Side-chain changes in a nanobody directed at a Trichococcus DNA topoisomerase

A strand tryptophan, with nonpolar side chains and loop aspartates sharing the same surface, is the most distinctive residue of this site on a Trichococcus DNA topoisomerase (the sequence may be a single domain). All structures and binding outcomes here are computed, and none has been measured.

Target: MSDTFFQEKTREQVLEWLRVKYDKGFRYVVRDCVNDTWLVIYSMKPKRYMDDGCWGYRERDFDNIESMPAEIIRNSDMHEISWNNRSPTDLEKLLKIGVK

Starting nanobody: QVQLVETGGGLVQAGGSLRLSCAASGNIYRIKVMGWFRQAPGKQRELVAAIYLGDPTEYADSVKGRFTISRDNTKGSVYLQMNSLKPEDTAVYYCAADKYARDLDDMDYWGRGTQVTVSS

Numbering is sequential along each chain, not by an antibody scheme. Changes are always in the binder, and each mutant is built on and compared with the working design, initially the starting nanobody.

(1) I28L, P56F and R102F alter all three CDRs, where I28 rests on target F62, P56 on target F5 and R102 on target N35. The mutant is predicted to bind far worse and is dropped. It has no reliable pose, so the fault cannot be traced to one change.

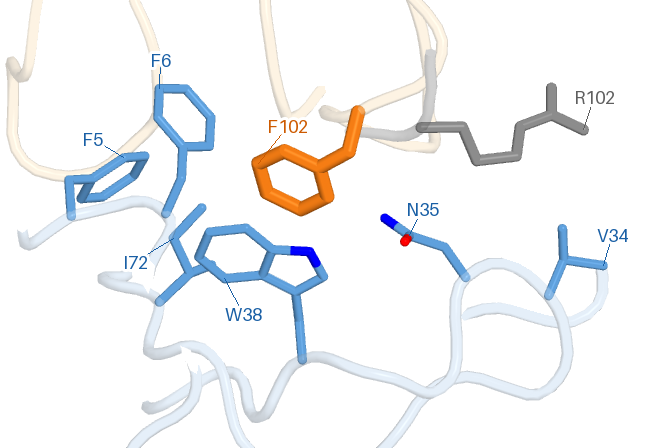
R102F near target V34, N35 and W38, with the old side chain gray, the new one orange and target residues blue. The close-ups each come from a single predicted structure, whose polar contacts are dashed; only those that persist from model to model count as bonds in the text.

(2) Y29F, L53I and D55S come together. Y29 (CDR1) lies against target Y49, Y57, E59 and F62; in CDR2, L53 covers target A70, E71 and I72, while D55 has no lasting contact. Predicted binding is worse, and the working design stays. F29 loses both target tyrosines, I53 loses E71, and S55 remains unengaged. Thinner packing may be responsible.

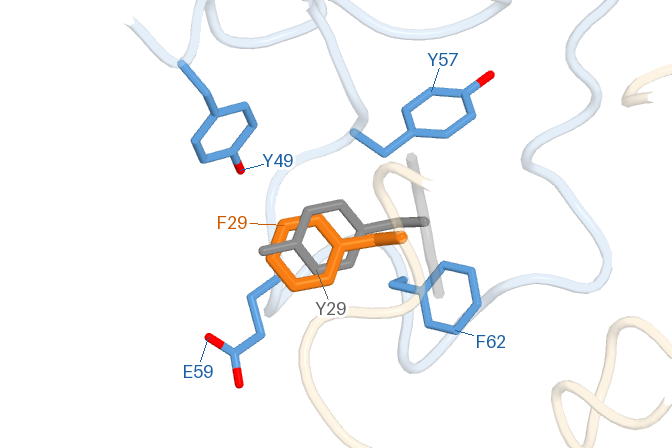
Y29F with target Y49, Y57, E59 and F62.

(3) G54F replaces a CDR2 glycine that only grazes target A70 and E71. This mutant is predicted to bind far worse, and the glycine stays. No dependable pose emerges; the loop may lack room for a ring or need glycine's backbone freedom.

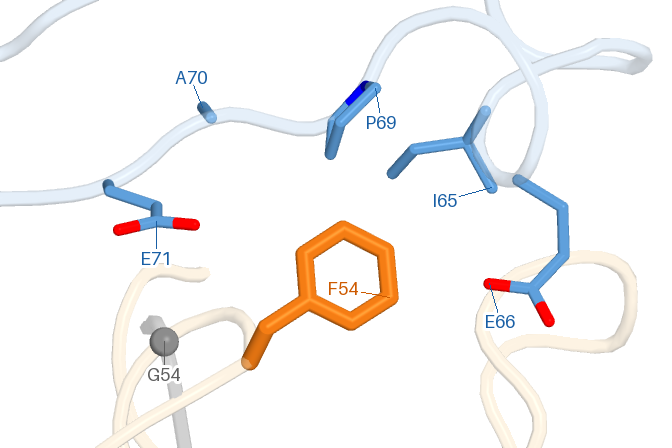
G54F with target P69, A70 and E71.

(4) K32V, L53H and K99Y replace L53, on target A70 to I72, and two lysines. K32 (CDR1) pairs with target D32 and touches V40, and K99 (CDR3) pairs with target D52. The combination is predicted to bind far worse and is discarded. Its placement is uncertain, but removing the partners of both aspartates is a plausible cost.

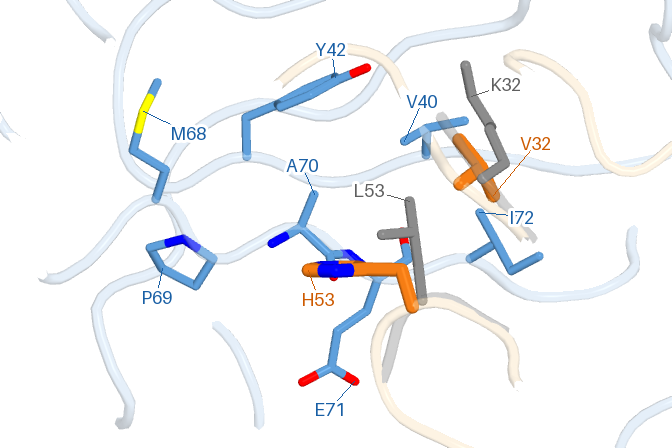
L53H and K32V, laid onto the earlier pose, with target V40, Y42, A70 and I72.

(5) Y29F and L53I, at the target's Y49/F62 and A70/I72 patches, return with A101G. A101 (CDR3) touches target W38 and hydrogen-bonds through its backbone to N35 and W38. The mutant is predicted to bind worse and is not kept. I53 retains the leucine's contacts, but F29 holds only target E59 and G101 scarcely reaches N35 or W38, suggesting lost nonpolar burial.

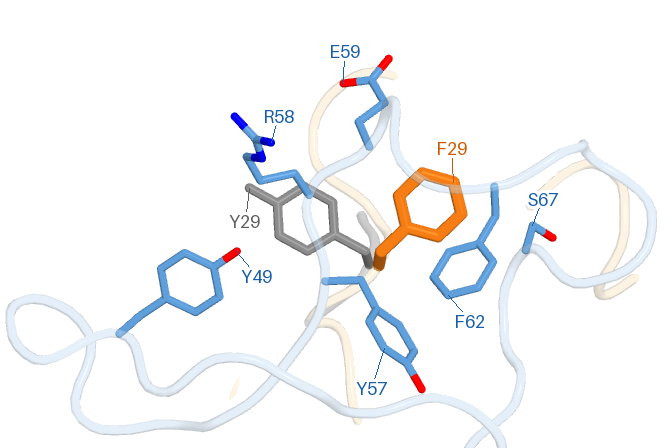
Y29F with target Y49, Y57, E59 and F62.

(6) P56Y and A101L enlarge the residues that meet target F5 and target N35 and W38, respectively. The pair is predicted to bind better and becomes the working design. Y56 spans target F5 and F6. L101 keeps the backbone bond to N35, loses that to W38, and nestles among N35, W38 and I72. Binder Y29 also gains a hydrogen bond to target D52. Fuller coverage of hydrophobic surface probably helps, though neither change is tested alone.

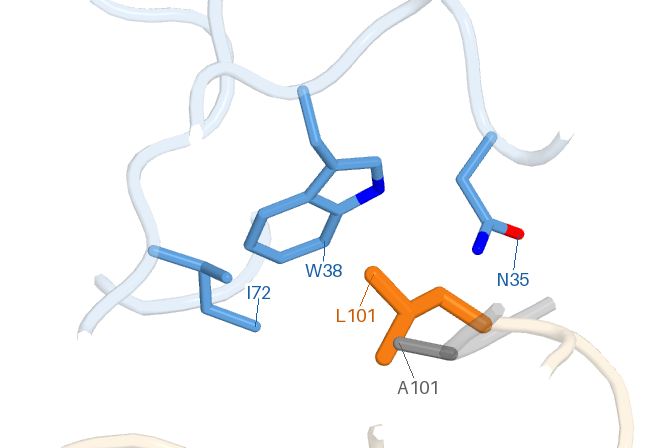
A101L with target N35, W38 and I72.

(7) K32Y and L101S replace the lysine paired with target D32 and the leucine against target W38 and I72. Predicted binding is far worse, so neither is retained. No trustworthy pose results; the loss of charge, of nonpolar bulk, or of both could explain it.

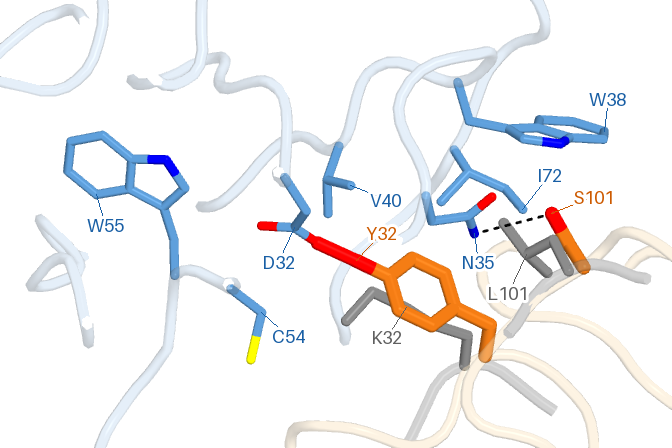
K32Y and L101S with target D32, N35, W38 and I72.

(8) K32P and L101G alter the same partners of target D32 and W38. This mutant, too, is predicted to bind far worse and is set aside without a settled pose. Neither residue can supply the former side-chain contacts, and both may disturb their loops.

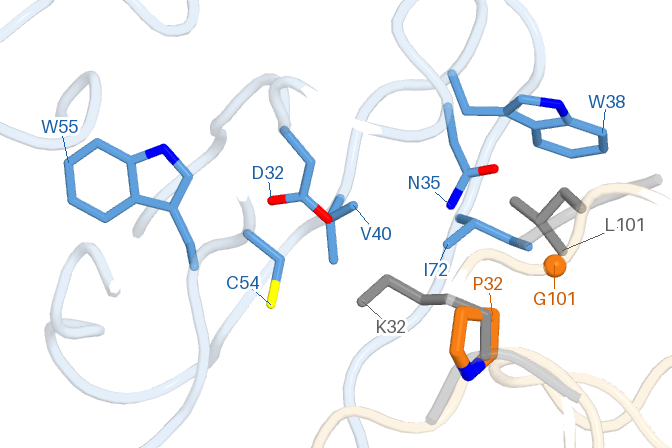
K32P and L101G, laid onto the earlier pose, with target D32, N35, W38 and I72.

(9) Y52F, L53V and L101M are conservative changes. Y52 (CDR2) meets target F5 and F6, L53 target A70 and I72, and L101 target N35, W38 and I72. The mutant is predicted to bind far worse and is dropped. F52 keeps its contacts and M101 adds target F5, while V53 loses A70 and binder Y29 loses its bond to target D52. These modest differences do not explain so large a decline.

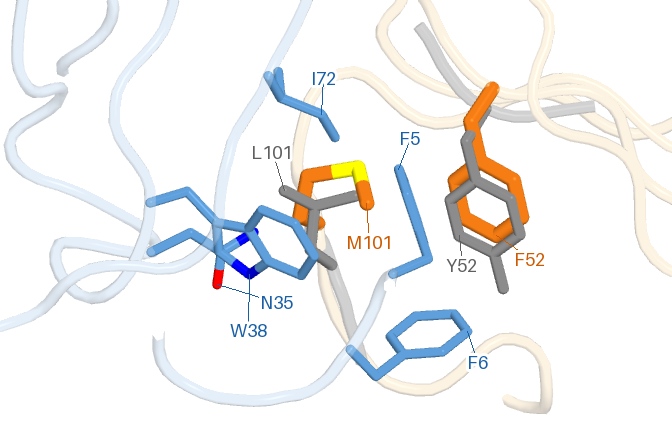
L101M and Y52F with target F5, F6, W38 and I72.

(10) Y52H, L53V and Y100L shrink the residues on target F5 and F6, on A70 and I72, and on V34, respectively. Together they are predicted to bind far worse, leaving the working design unchanged. The pose is unreliable, and reduced hydrophobic coverage is only a possible cause.

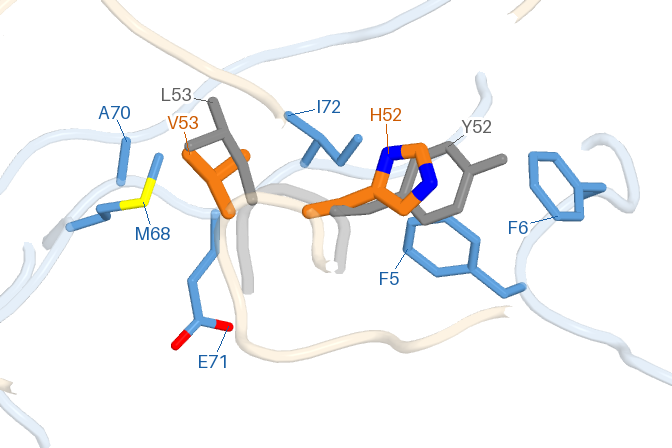
L53V and Y52H with target F5, F6, A70 and I72.

(11) L101D alone replaces the leucine lodged among target N35, W38 and I72. Binding is predicted to be far worse, and leucine remains. No credible pose is found, probably because a carboxylate is costly to bury against tryptophan and isoleucine.

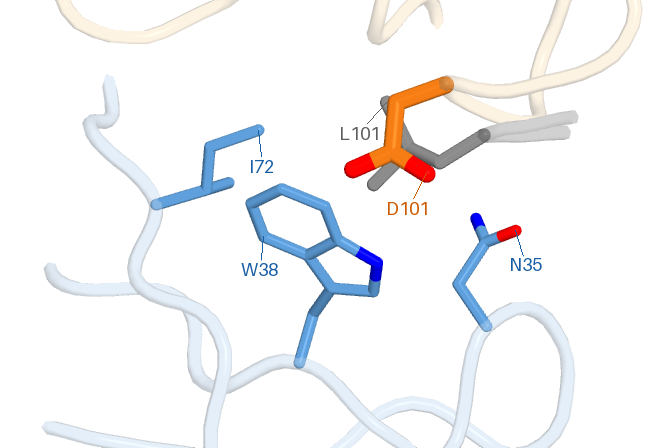
L101D, laid onto the earlier pose, with target N35, W38 and I72.

(12) L53K and Y56V alter the CDR2 residues on target A70 and I72 and on target F5 and F6. The mutant is predicted to bind far worse and is discarded. It cannot be placed with confidence; a charge on nonpolar surface and the loss of a ring may each contribute.

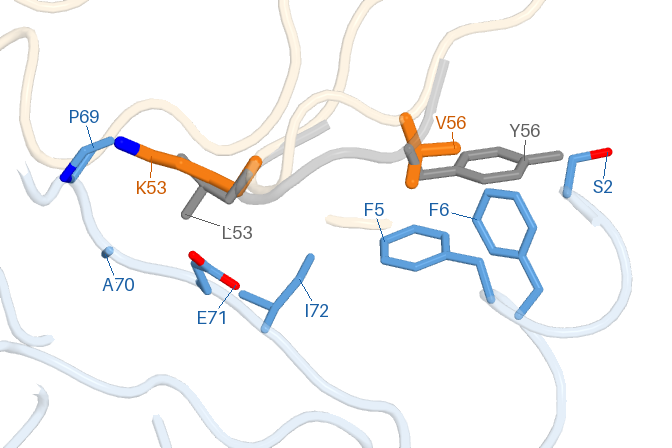
L53K and Y56V with target F5, F6, A70 and I72.

(13) K32R, Y100R and D105N are combined. K32 pairs with target D32, Y100 leans on target V34, and D105 (CDR3) makes no persistent contact. The mutant is predicted to bind better, and all three changes enter the working design. R32 keeps the salt bridge, touches target V40, and hydrogen-bonds to Y42 and the W55 backbone. R100 stays on target V34 with a backbone bond to N35, and N105 remains free. Binder K99 regains its salt bridge to target D52, although binder Y29 loses contacts. The broad guanidinium group of R32 likely contributes by reaching several partners at once.

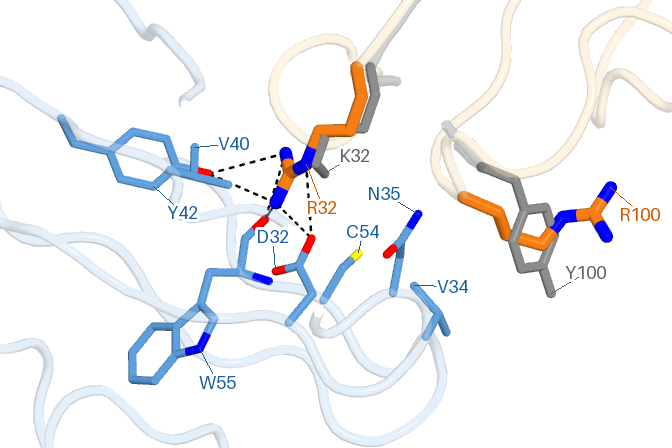
K32R and Y100R with target D32, V34, N35, V40, Y42 and W55.

(14) R32K reverts only the arginine that engages target D32, V40, Y42 and W55. The reversion is predicted to bind far worse, so R32 stays. Lysine keeps just the salt bridge, which suggests that positive charge alone is insufficient and that arginine's further contacts matter.

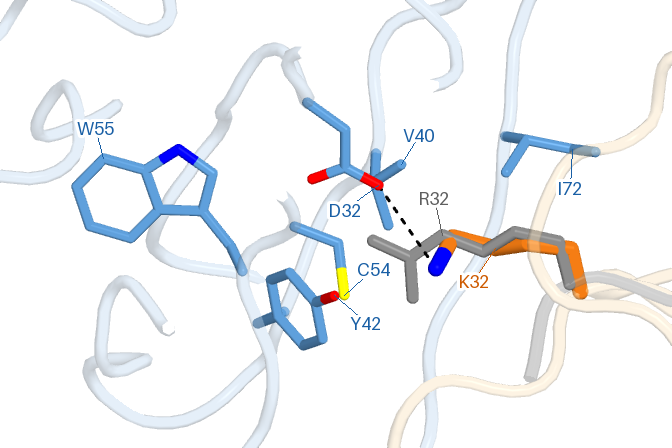
R32K with target D32, V40, Y42 and W55.

(15) N27L and G54W replace a CDR1 asparagine with no stable contact and the glycine whose backbone now bonds to that of target A70. Predicted binding is far worse, and neither is adopted. L27 makes no steady contact, while W54 touches target I72 but loses the backbone bond. Binder R32 and R100 also lose contacts. As in mutant 3, a ring may prevent the loop's close approach.

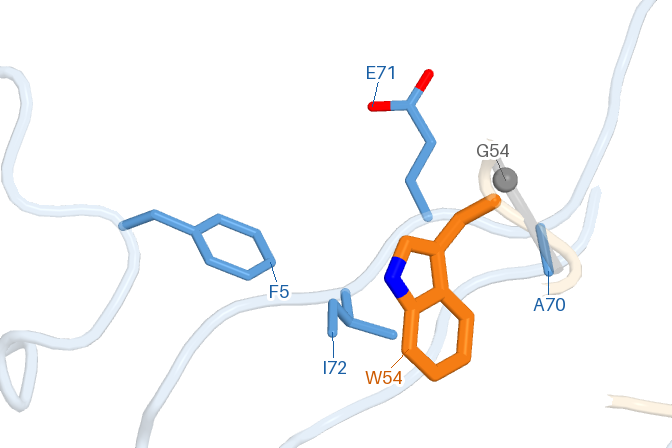
G54W with target A70, E71 and I72, the old binder laid onto the new pose.

(16) Y52D replaces the ring lying on target F5, F6 and I72. The mutant is predicted to bind far worse and is not carried forward. Its pose is undetermined, but a short charged side chain is presumably ill suited to this hydrophobic cluster.

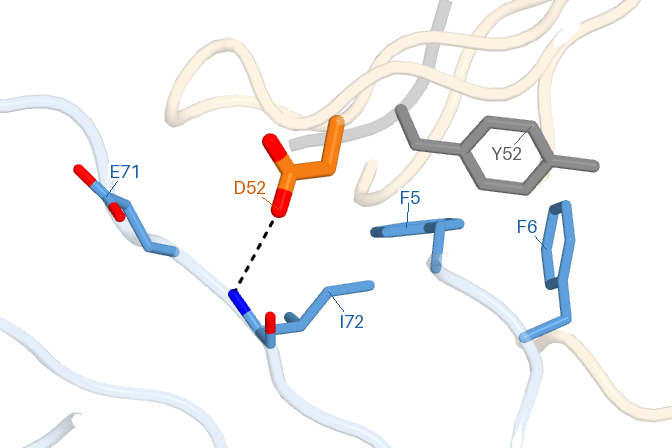
Y52D with target F5, F6 and I72.

(17) R30M replaces a CDR1 arginine that lies on target Y49 and C54 and forms a salt bridge with target D52. Methionine is predicted to bind better and joins the working design. M30 fits against the same residues without the salt bridge. Binder N27 now hydrogen-bonds to target D52, binder Y29 regains target Y49, and binder K99 adds target C54. A flexible nonpolar chain may suit this patch, with N27 and K99 satisfying the aspartate.

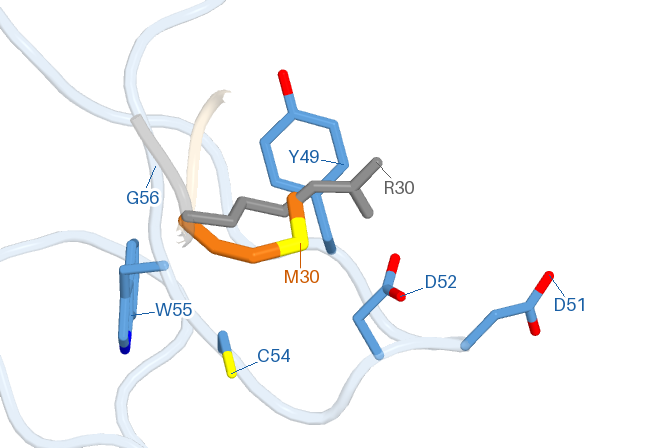
R30M with target Y49, D52 and C54.

(18) R32W and L101V replace the arginine anchored at target D32, Y42 and W55 and the leucine on target W38 and I72. The mutant is predicted to bind far worse and is dropped. The pose shifts: W32 lies against target N35, W38, V40 and I72, V101 meets target F6 and W38, and binder I28 leaves target F62. The new packing apparently cannot replace the lost polar bonds.

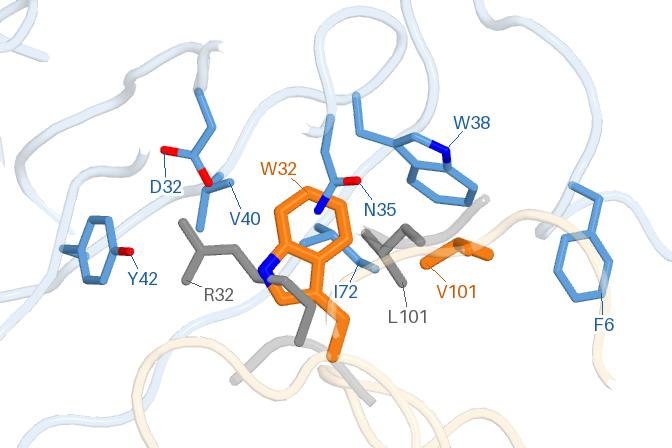
R32W and L101V with target F6, D32, W38, V40 and I72.

(19) L101N replaces the leucine that touches target W38 and I72 and bonds through its backbone to N35. Predicted binding is far worse, and L101 is retained. N101 still meets W38 and I72, but the backbone bonds from binder positions 100 and 101 to target N35 disappear, as does the bond from binder R102 to the target V34 backbone. A polar amide in this nonpolar recess probably unsettles CDR3.

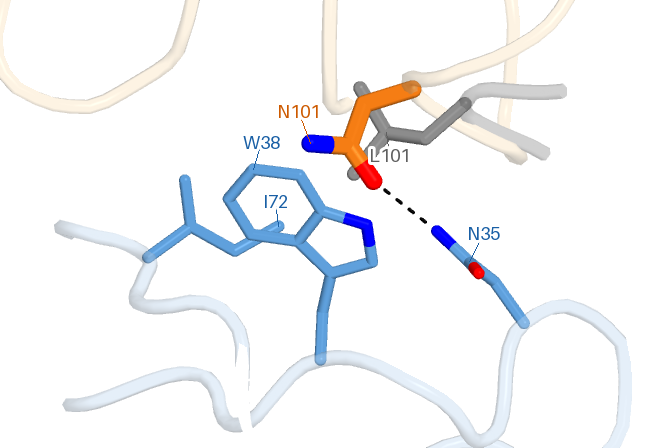
L101N with target N35, W38 and I72.

The best design overall is mutant 17, carrying R30M, K32R, P56Y, Y100R, A101L and D105N. It is predicted to bind far better than the starting nanobody, with a confidently modelled interface.

Final nanobody: QVQLVETGGGLVQAGGSLRLSCAASGNIYMIRVMGWFRQAPGKQRELVAAIYLGDYTEYADSVKGRFTISRDNTKGSVYLQMNSLKPEDTAVYYCAADKRLRDLNDMDYWGRGTQVTVSS

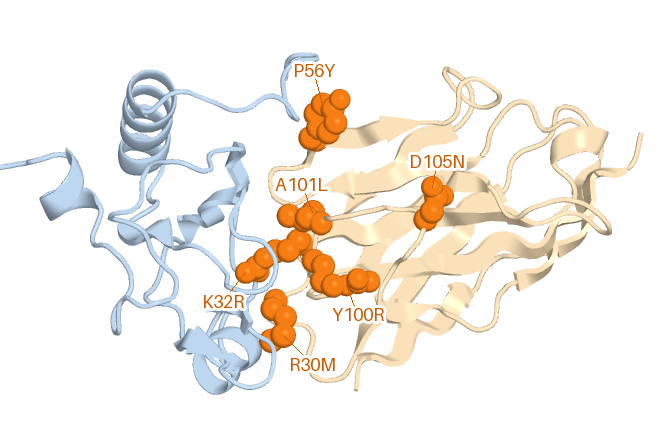
The final complex, with the target pale blue, the binder pale orange and side chains that differ from the start as orange spheres.

The predictions favor a binder that combines a polar anchor with hydrophobic coverage. Position 32 is best served by arginine, reaching target D32, Y42 and the W55 backbone. Leucine at 101 suits target W38 and I72, with the neighboring CDR3 backbone bonded to target N35. Tyrosines at 52 and 56 cover target F5 and F6, leucine at 53 covers target A70 and I72, and glycine at 54 allows a backbone bond to A70. At the target's Y49/F62 patch, the models favor methionine at 30 and, less certainly, tyrosine at 29, with binder N27 and K99 meeting target D52. They disfavor lysine at 32, aspartate at 52, aspartate or asparagine at 101, and large rings at 54. The individual value of Y29, L53, Y56, R100 and N105 remains uncertain, because those positions change only alongside others.